Mutating a minibinder against RecX

The target was the bacterial regulatory protein RecX, a modulator of the recombinase RecA.

Target sequence: MKKNKDETEKAKKYAFRLLSQRPYTEKELQDKLFKKGYTKIIVDTLQKGLKDLNFINDQEFALSYIETKLSEKPKGRYLLIQELQRKGICREVIEQSLNKLLPKKKESFLAMRLAERKIKEIKSLKKVPTKQRIYLYLRSRGFGEEIIEEVIGKINYATTEQQQIK

Starting minibinder, 72 residues: MSEEEELIELIEELFEALKRFFEENPNTLEKPFDRIVKKFEKAKNPEELKEILENLAYLMFIAFSRPLRRKR

The two are predicted to dock like this:
């Protein structure tokens, strides 16, 4: 015999146990609830209530995630997009969060700092910091072509000691 | 004393304690707290008051269960 109210309360307890461990995105929580066997009606009703009370909020998740990743070791926007999409956050929310926290000027500044650090590292290993090496590094950090080309162009003009950046 | 009056008094005491906690420990749970306060202001019956209390209990469970955030 199925007791809808009883199942809803069980789903609510389970959801809050998950939330007590860390923040979840809407999709992450939905996936956990469906895997546990709750019906779509129960999951949708619970999710609406959790969103209404702000226990889940994908925009806040994305903002917090981006802030954390930028304060640790900077990532370019494409790696951040990929990571947040994997967590189920929709493209519009991700772009709004990146426009707020990682505008082009800030992204260029972070990419430049990473490139300078990488040049120093390459030199300490007695290797040549070629343009190819810097390009591949910045690409691996998630920076786009426009940012990378801008950074590589500025390095060539700003560093007379590094005429071997090729 | 009515059940409603007991629930209201308990909820108001919890609100005061949580308000003091968030003044000393700012975090993202302030938003769920504010939303619960707003729902309390519109509660019309004992069932809604019990739901408010339940959501406060879950809020506190999250607040005391998550790892402490580093403040810098």
């Amino acid at each position: 015999m199925k007791k809808n109210k009883d199942e809803t309360e069980k789903a609510k307890k389970y959801a809050f146990r998950l939330l007590s461990q860390r923040p979840y995105t809407e999709k992450e929580l939905q996936d956990k609830l469906f895997k546990k066997g709750y019906t779509k009606i129960i999951v949708d009703t619970l999710q609406k209530g959790l969103k209404d009370l702000n226990f889940i909020n994908d925009q806040e998740f994305a903002l917090s995630y981006i802030e954390t990743k930028l304060s640790e070791k900077p990532k370019g926007r494409y790696l951040l997009i990929q990571e947040l999409q994997r967590k189920g956050i929709c493209r519009e929310v991700i772009e709004q969060s990146l426009n707020k926290l990682l505008p082009k000027k800030k992204e260029s500044f972070l990419a430049m700092r990473l490139a300078e650090r990488k040049i120093k590292e390459i030199k300490s290993l007695k290797k040549v910091p070629t343009k190819q090496r810097i390009y591949l590094y910045l690409r691996s950090r998630g920076f786009g072509e426009e940012i990378i080309e801008e950074v590589i162009g500025k390095i060539n003009y700003a560093t007379t000691e590094q005429q071997q950046i090729k | 004393m009515s059940e409603e009056e007991e629930l209201i008094e308990l909820i108001e005491e919890l609100f005061e304690a949580l308000k003091r906690f968030f003044e000393e420990n700012p975090n993202t749970l302030e938003k769920p707290f504010d939303r619960i306060v707003k729902k309390f202001e519109k509660a019309k019956n004992p069932e809604e008051l019990k739901e408010i209390l339940e959501n406060l209990a879950y809020l506190m469970f999250i607040a005391f269960s998550r790892p402490l955030r580093r403040k810098r």

The site on RecX combined a nonpolar patch (Phe16, Leu19, Leu53 and Phe55) with charged residues such as Glu9, Lys12 and Glu60, and loops bearing Arg22, Pro23 and Asn54. The binder faced it with helices 2 and 3. All structures and binding outcomes here were predicted by modeling, and none was measured. Mutations always refer to the binder.

1. R35L replaced a helix 2 arginine that hydrogen-bonded to the backbone of target Asp52 and lay against Leu53 and Asn54. Predicted binding was unchanged, and the starting sequence remained the working design. Leucine kept only the Leu53 contact, so nonpolar packing may have offset the lost bond.

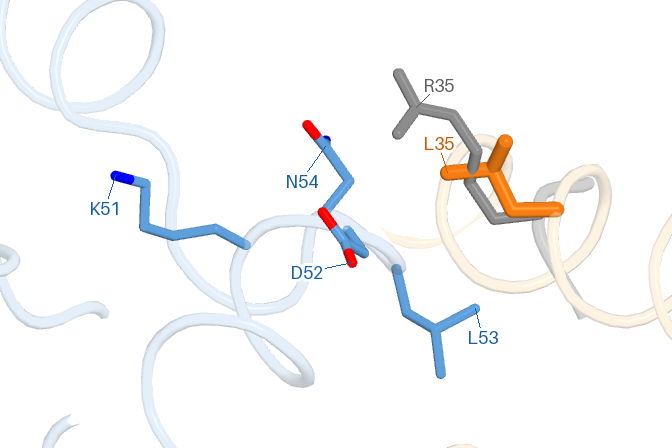
R35L beside target Lys51, Asp52, Leu53 and Asn54, with the old side chain gray, the new one orange and target residues blue. In every panel, a dashed line is a polar contact in that particular model; the text counts only contacts that most of the models share.

2. L59F enlarged a helix 3 leucine that rested on target Phe55. The mutant ranked worse and was dropped. The new ring still met Phe55 but found no other partner, suggesting that it fitted the space less well.

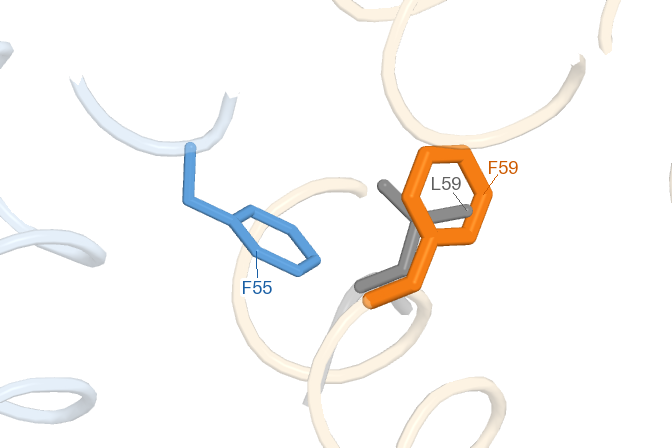
L59F next to target Phe55.

3. R69K changed a helix 3 arginine with no stable target contact. Predicted binding stayed about level, and Arg69 was retained. Lysine only grazed target Ser64, consistent with a peripheral position.

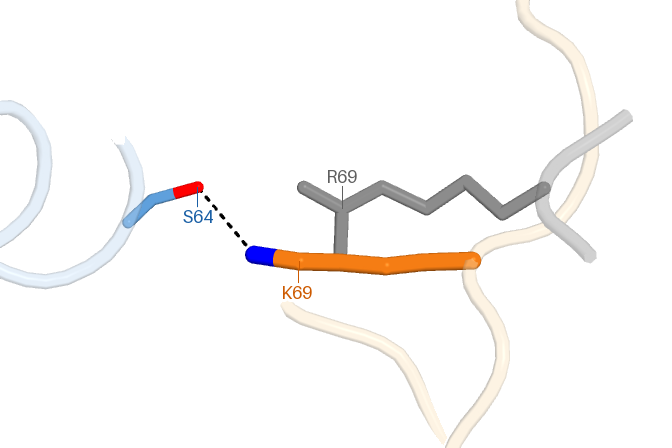
R69K with target Ser64.

4. P32S replaced a helix 2 proline that sat against target Asn54 and Phe55. Predicted binding improved, and this became the working design. Serine kept the Phe55 contact and hydrogen-bonded to the backbone of target Leu53 and Asn54, probably helping because proline has no donor to offer. Binder Arg35 also gained a bond to the backbone of target Lys51.

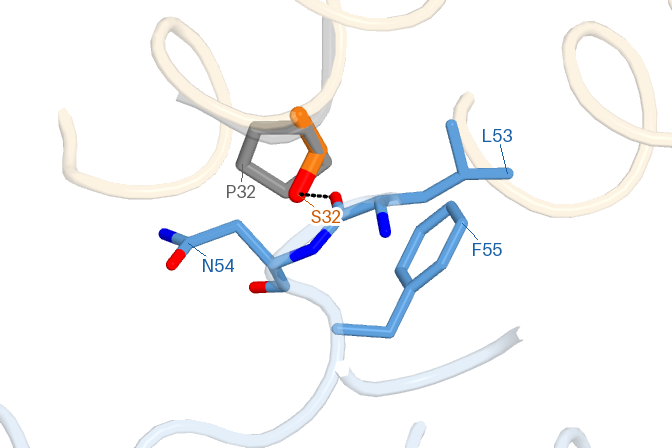
P32S beside target Leu53, Asn54 and Phe55.

5. R66W exchanged a helix 3 arginine that hydrogen-bonded to the backbone of target Leu19 and touched Arg22 and Pro23. It was predicted to diminish binding and was discarded. Tryptophan preserved the packing but lost the hydrogen bond, the likely cost.

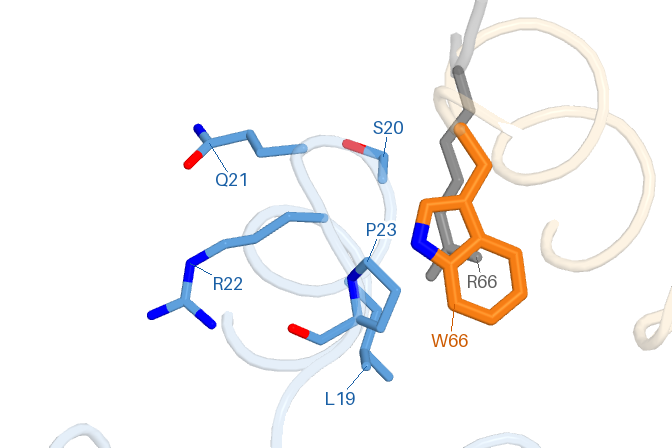
R66W with the target stretch from Leu19 to Pro23.

6. N55A+Y58M+I62V altered helix 3, where Asn55 touched target Leu53, Tyr58 met target Lys12 and Phe16, and Ile62 spanned target Phe16, Leu19, Ser20 and Phe55. The mutant ranked worse and was set aside. Ala55 made only glancing contacts, Met58 lost target Lys12, and Val62 lost target Phe55, which binder Leu29 now reached. Thinner packing was a plausible cause, though no mutation was isolated.

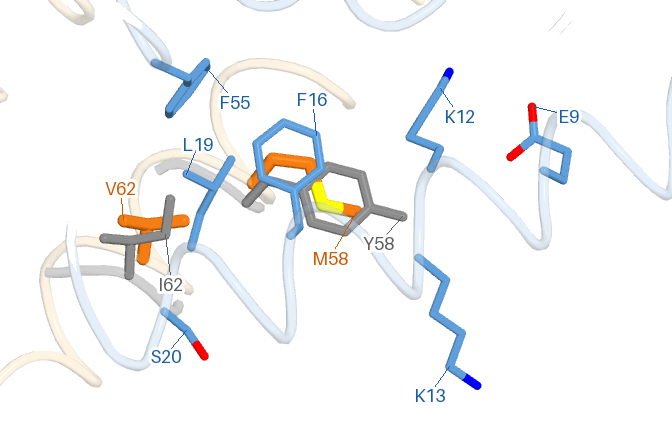
I62V and Y58M among target residues including Lys12, Phe16, Leu19, Ser20 and Phe55.

7. R69K recurred, now alongside Ser32, with Arg69 still lacking a steady target partner. Predicted binding was unchanged, as was the working design. Lysine formed no lasting contact either.

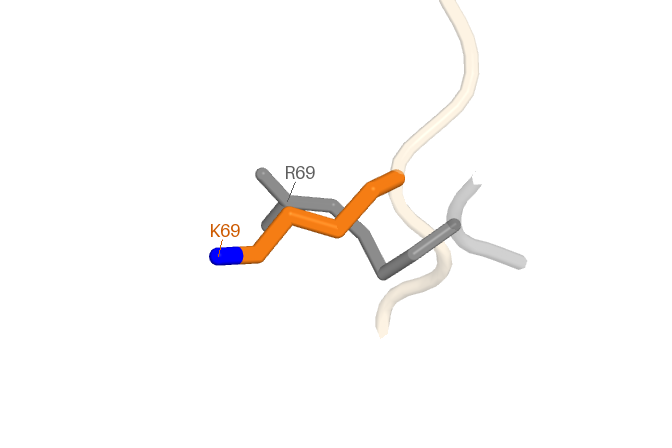
R69K, with no target residue near enough to draw.

8. S32V+Y58I+R66I replaced Ser32, bonded to the target backbone at Leu53 and Asn54; Tyr58, lying on target Lys12 and Phe16; and Arg66, bonded to the target backbone at Leu19. Predicted binding was greatly reduced, and the mutant was dropped. It could not be placed reliably on RecX. Losing both hydrogen-bonding side chains may have contributed.

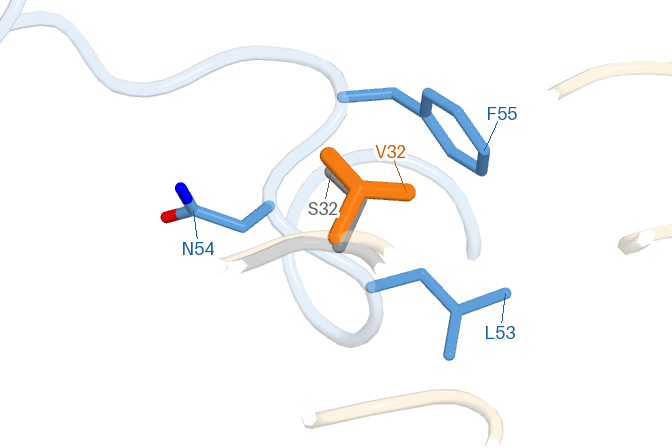
S32V laid onto the earlier design's pose, near target Leu53, Asn54 and Phe55.

9. R35L+N55D+Y58G changed Arg35, bonded to the target backbone at Lys51 and Asp52; Asn55, touching target Leu53; and Tyr58, against target Lys12 and Phe16. The mutant ranked better, and all three mutations entered the working design. Leu35 and Asp55 both touched target Leu53, and Asp55 formed a salt bridge with Lys12. Gly58 hardly reached target Phe16, while binder Phe61 gained contacts with Phe16 and Arg17, and binder Lys39 lost target Asp52 and Leu53. The new charge pair and repacking may have helped, but their shares could not be separated.

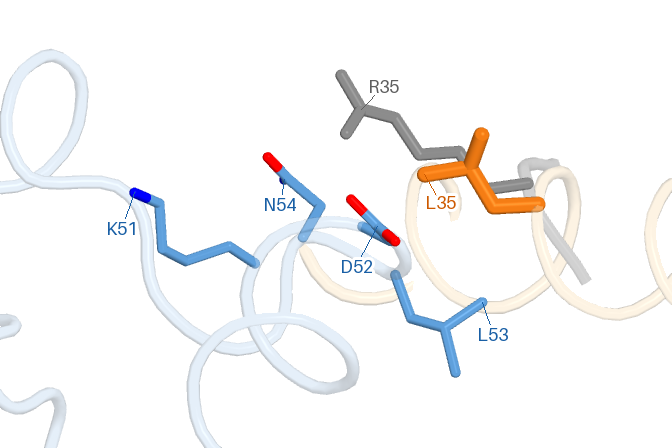
R35L with target Lys51, Asp52, Leu53 and Asn54.

10. L35Q put an amide where leucine leaned on target Leu53. This ranked far worse, so Leu35 stayed. Glutamine still touched Leu53, and binder Arg66 lost target Pro23, small changes that did not explain so large a drop. Perhaps glutamine supplied neither leucine's nonpolar surface nor arginine's bonds to the backbone.

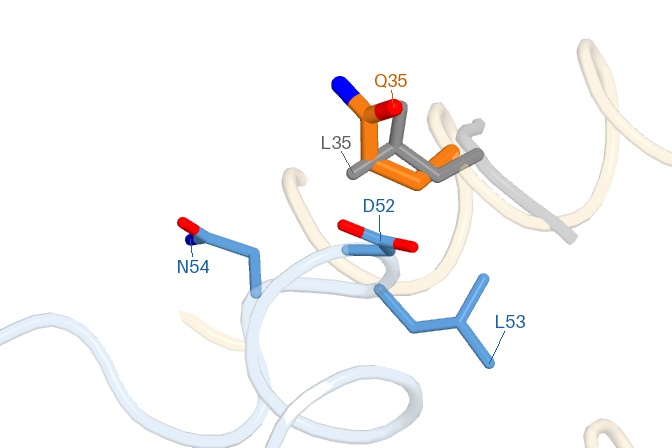
L35Q near target Asp52, Leu53 and Asn54.

11. K31N+I62H+R66Y replaced Lys31, which touched target Asn54 and paired with Glu60; Ile62, seated on the nonpolar patch; and Arg66, now bonded to the target backbone at Leu19 and Arg22. The set was predicted to diminish binding sharply and was discarded. No dependable binding geometry emerged. Polar histidine on the patch and the loss of arginine's bonds were both possible causes.

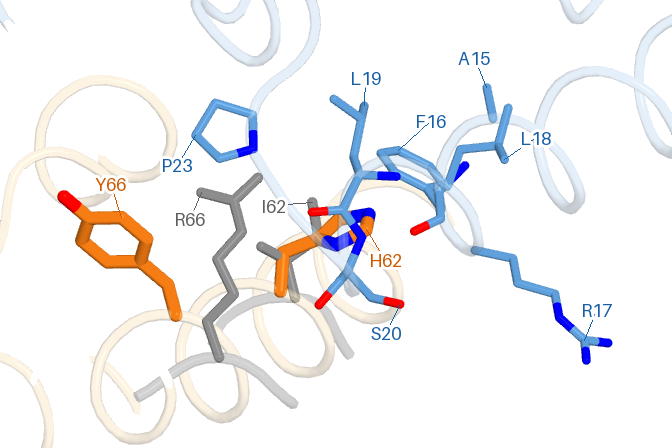
I62H and R66Y laid onto the earlier design's pose, with target Ala15 through Ser20 and Pro23.

12. E54D+D55P+I62L changed both acids that paired with target Lys12, along with Ile62 on the nonpolar patch. The mutant ranked far worse and was not kept. Its placement was uncertain. Proline may have disrupted helix 3, though the other mutations could also have mattered.

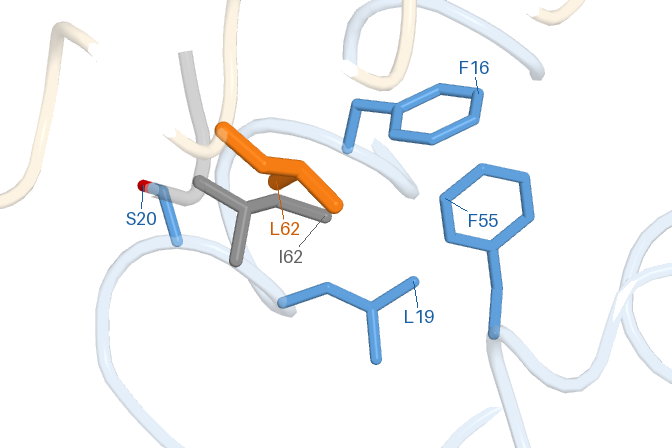
I62L among target Phe16, Leu19, Ser20 and Phe55.

13. F61D replaced a helix 3 ring that covered target Phe16, Arg17 and Ser20. Predicted binding was reduced, and the mutation was dropped. Aspartate merely brushed Ser20 and made no salt bridge with Arg17, suggesting that the position needed nonpolar contact.

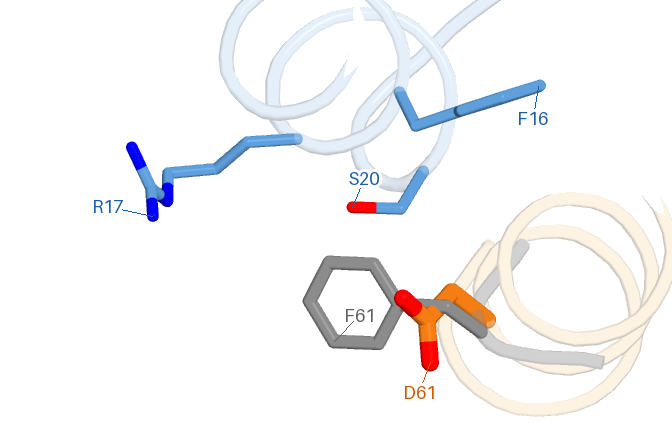
F61D beside target Phe16, Arg17 and Ser20.

14. K31R+E54D+S65K altered Lys31, paired with target Glu60; Glu54, paired with target Lys12; and Ser65, touching target Ser20. It ranked worse, leaving the working design intact. Arg31 and Lys65 kept the old contacts, whereas Asp54 lost its salt bridge while staying near the like-charged target Glu9. The shorter acid was a likely contributor, but was not tested alone.

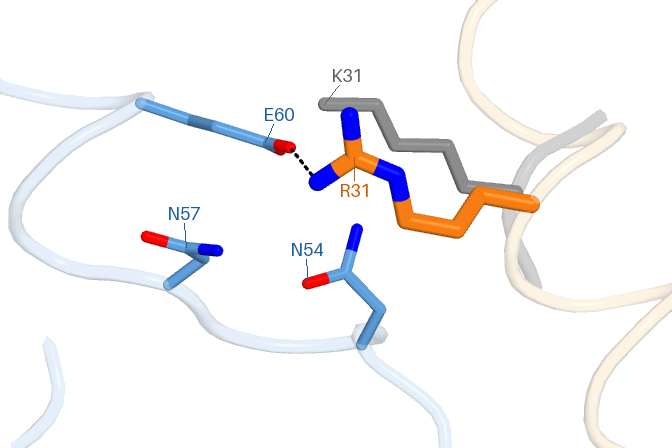
K31R with target Asn54, Asn57 and Glu60.

15. L59K introduced a charge where leucine met target Phe55. Predicted binding fell steeply, and Leu59 was retained. The model gave no trustworthy arrangement of the complex, possibly because burying lysine against the nonpolar patch was costly.

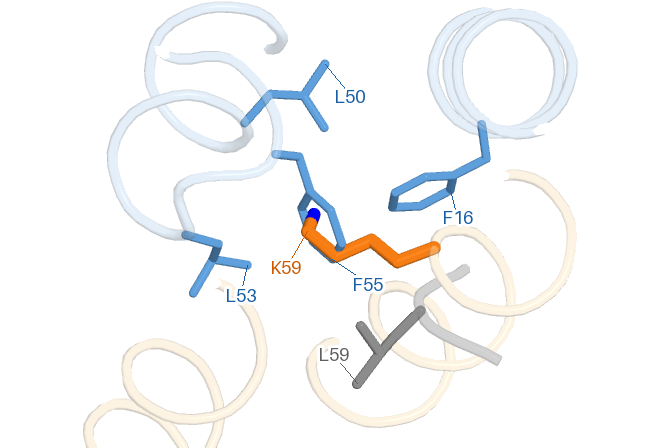
L59K laid onto the earlier design's pose, among target Phe16, Leu50, Leu53 and Phe55.

16. E54K reversed the charge of a glutamate that bridged to target Lys12 and lay near Glu9. The mutant ranked far worse and was discarded. Its contacts could not be assigned with confidence. Repulsion from Lys12 presumably outweighed any attraction to Glu9.

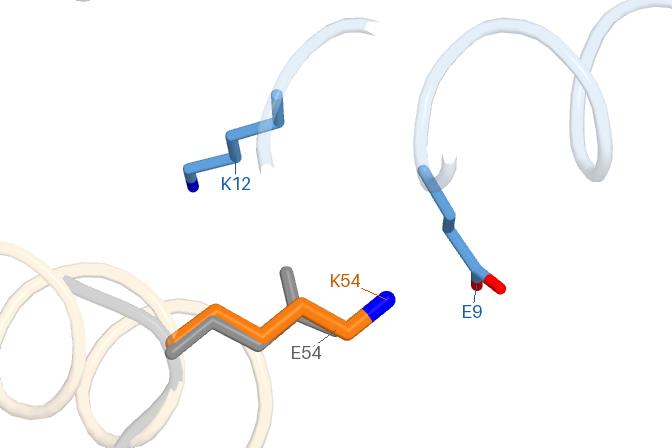
E54K laid onto the earlier design's pose, near target Glu9 and Lys12.

17. S32L+I36V+D55V replaced Ser32, bonded to the target backbone; Ile36, resting on target Leu53 and Phe55; and Asp55, paired with target Lys12. Predicted binding was much reduced, and none was carried forward. No reliable complex was obtained. Removing two polar anchors and trimming the packing could each have played a part.

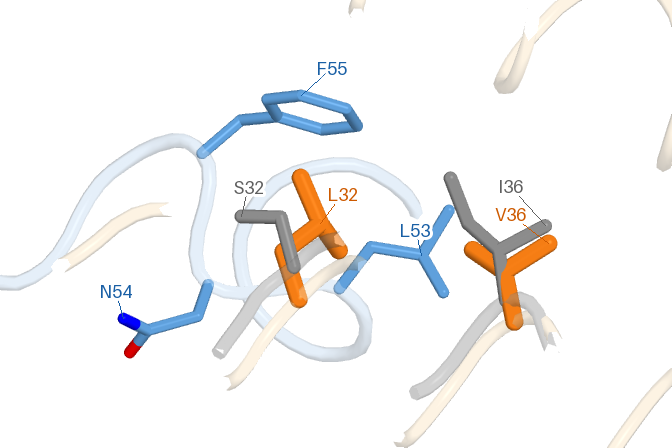
S32L and I36V laid onto the earlier design's pose, by target Leu53, Asn54 and Phe55.

18. F61L exchanged the ring lying across target Phe16, Arg17 and Ser20 for a smaller nonpolar side chain. It was predicted to boost binding and joined the working design. Leucine kept Phe16 and Ser20 but lost Arg17, and binder Lys31 lost its salt bridge with target Glu60. These losses did not explain the gain, although leucine may have fitted more comfortably.

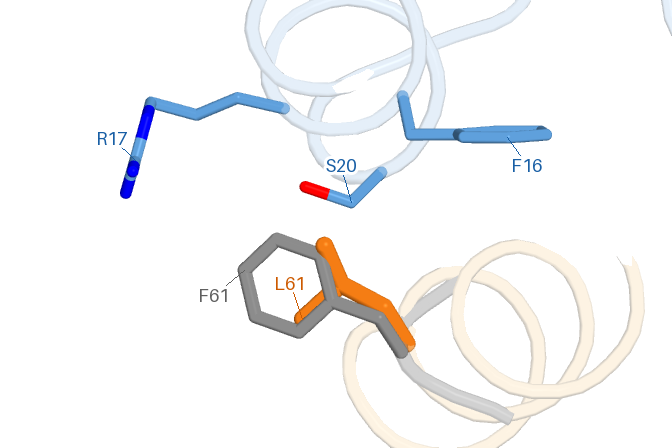
F61L beside target Phe16, Arg17 and Ser20.

The best design carried P32S+R35L+N55D+Y58G+F61L. It ranked far better than the start, with a confidently predicted interface.

Final sequence: MSEEEELIELIEELFEALKRFFEENPNTLEKSFDLIVKKFEKAKNPEELKEILEDLAGLMLIAFSRPLRRKR

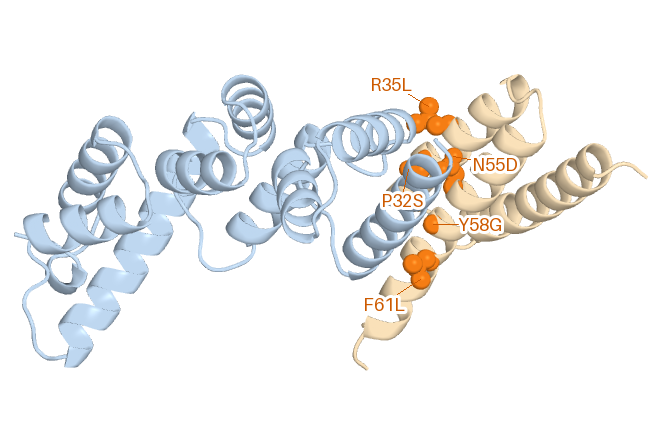
The final complex, with RecX pale blue, the binder pale orange and side chains that differ from the start as orange spheres.

Against RecX, the predictions favored an aliphatic center: binder Leu35, Ile36 and Leu59 over the target's Leu53 and Phe55 surface, Leu61 on target Phe16, and Ile62 spanning both phenylalanines. Around it, they favored hydrogen bonds to the target backbone from a small Ser32 and a long Arg66, plus the acids Glu54 and Asp55 facing target Lys12. The tyrosine at binder position 58 was dispensable in one combination, and support for Ile36, Asp55, Gly58 and Ile62 came only from combined mutations.

The predictions disfavored glutamine at binder position 35, lysine at 54 or 59, aspartate at 61, phenylalanine at 59 and tryptophan at 66. Overall, they preferred moderately sized nonpolar side chains on the patch, with polar groups placed where a backbone partner or opposite charge lay within reach.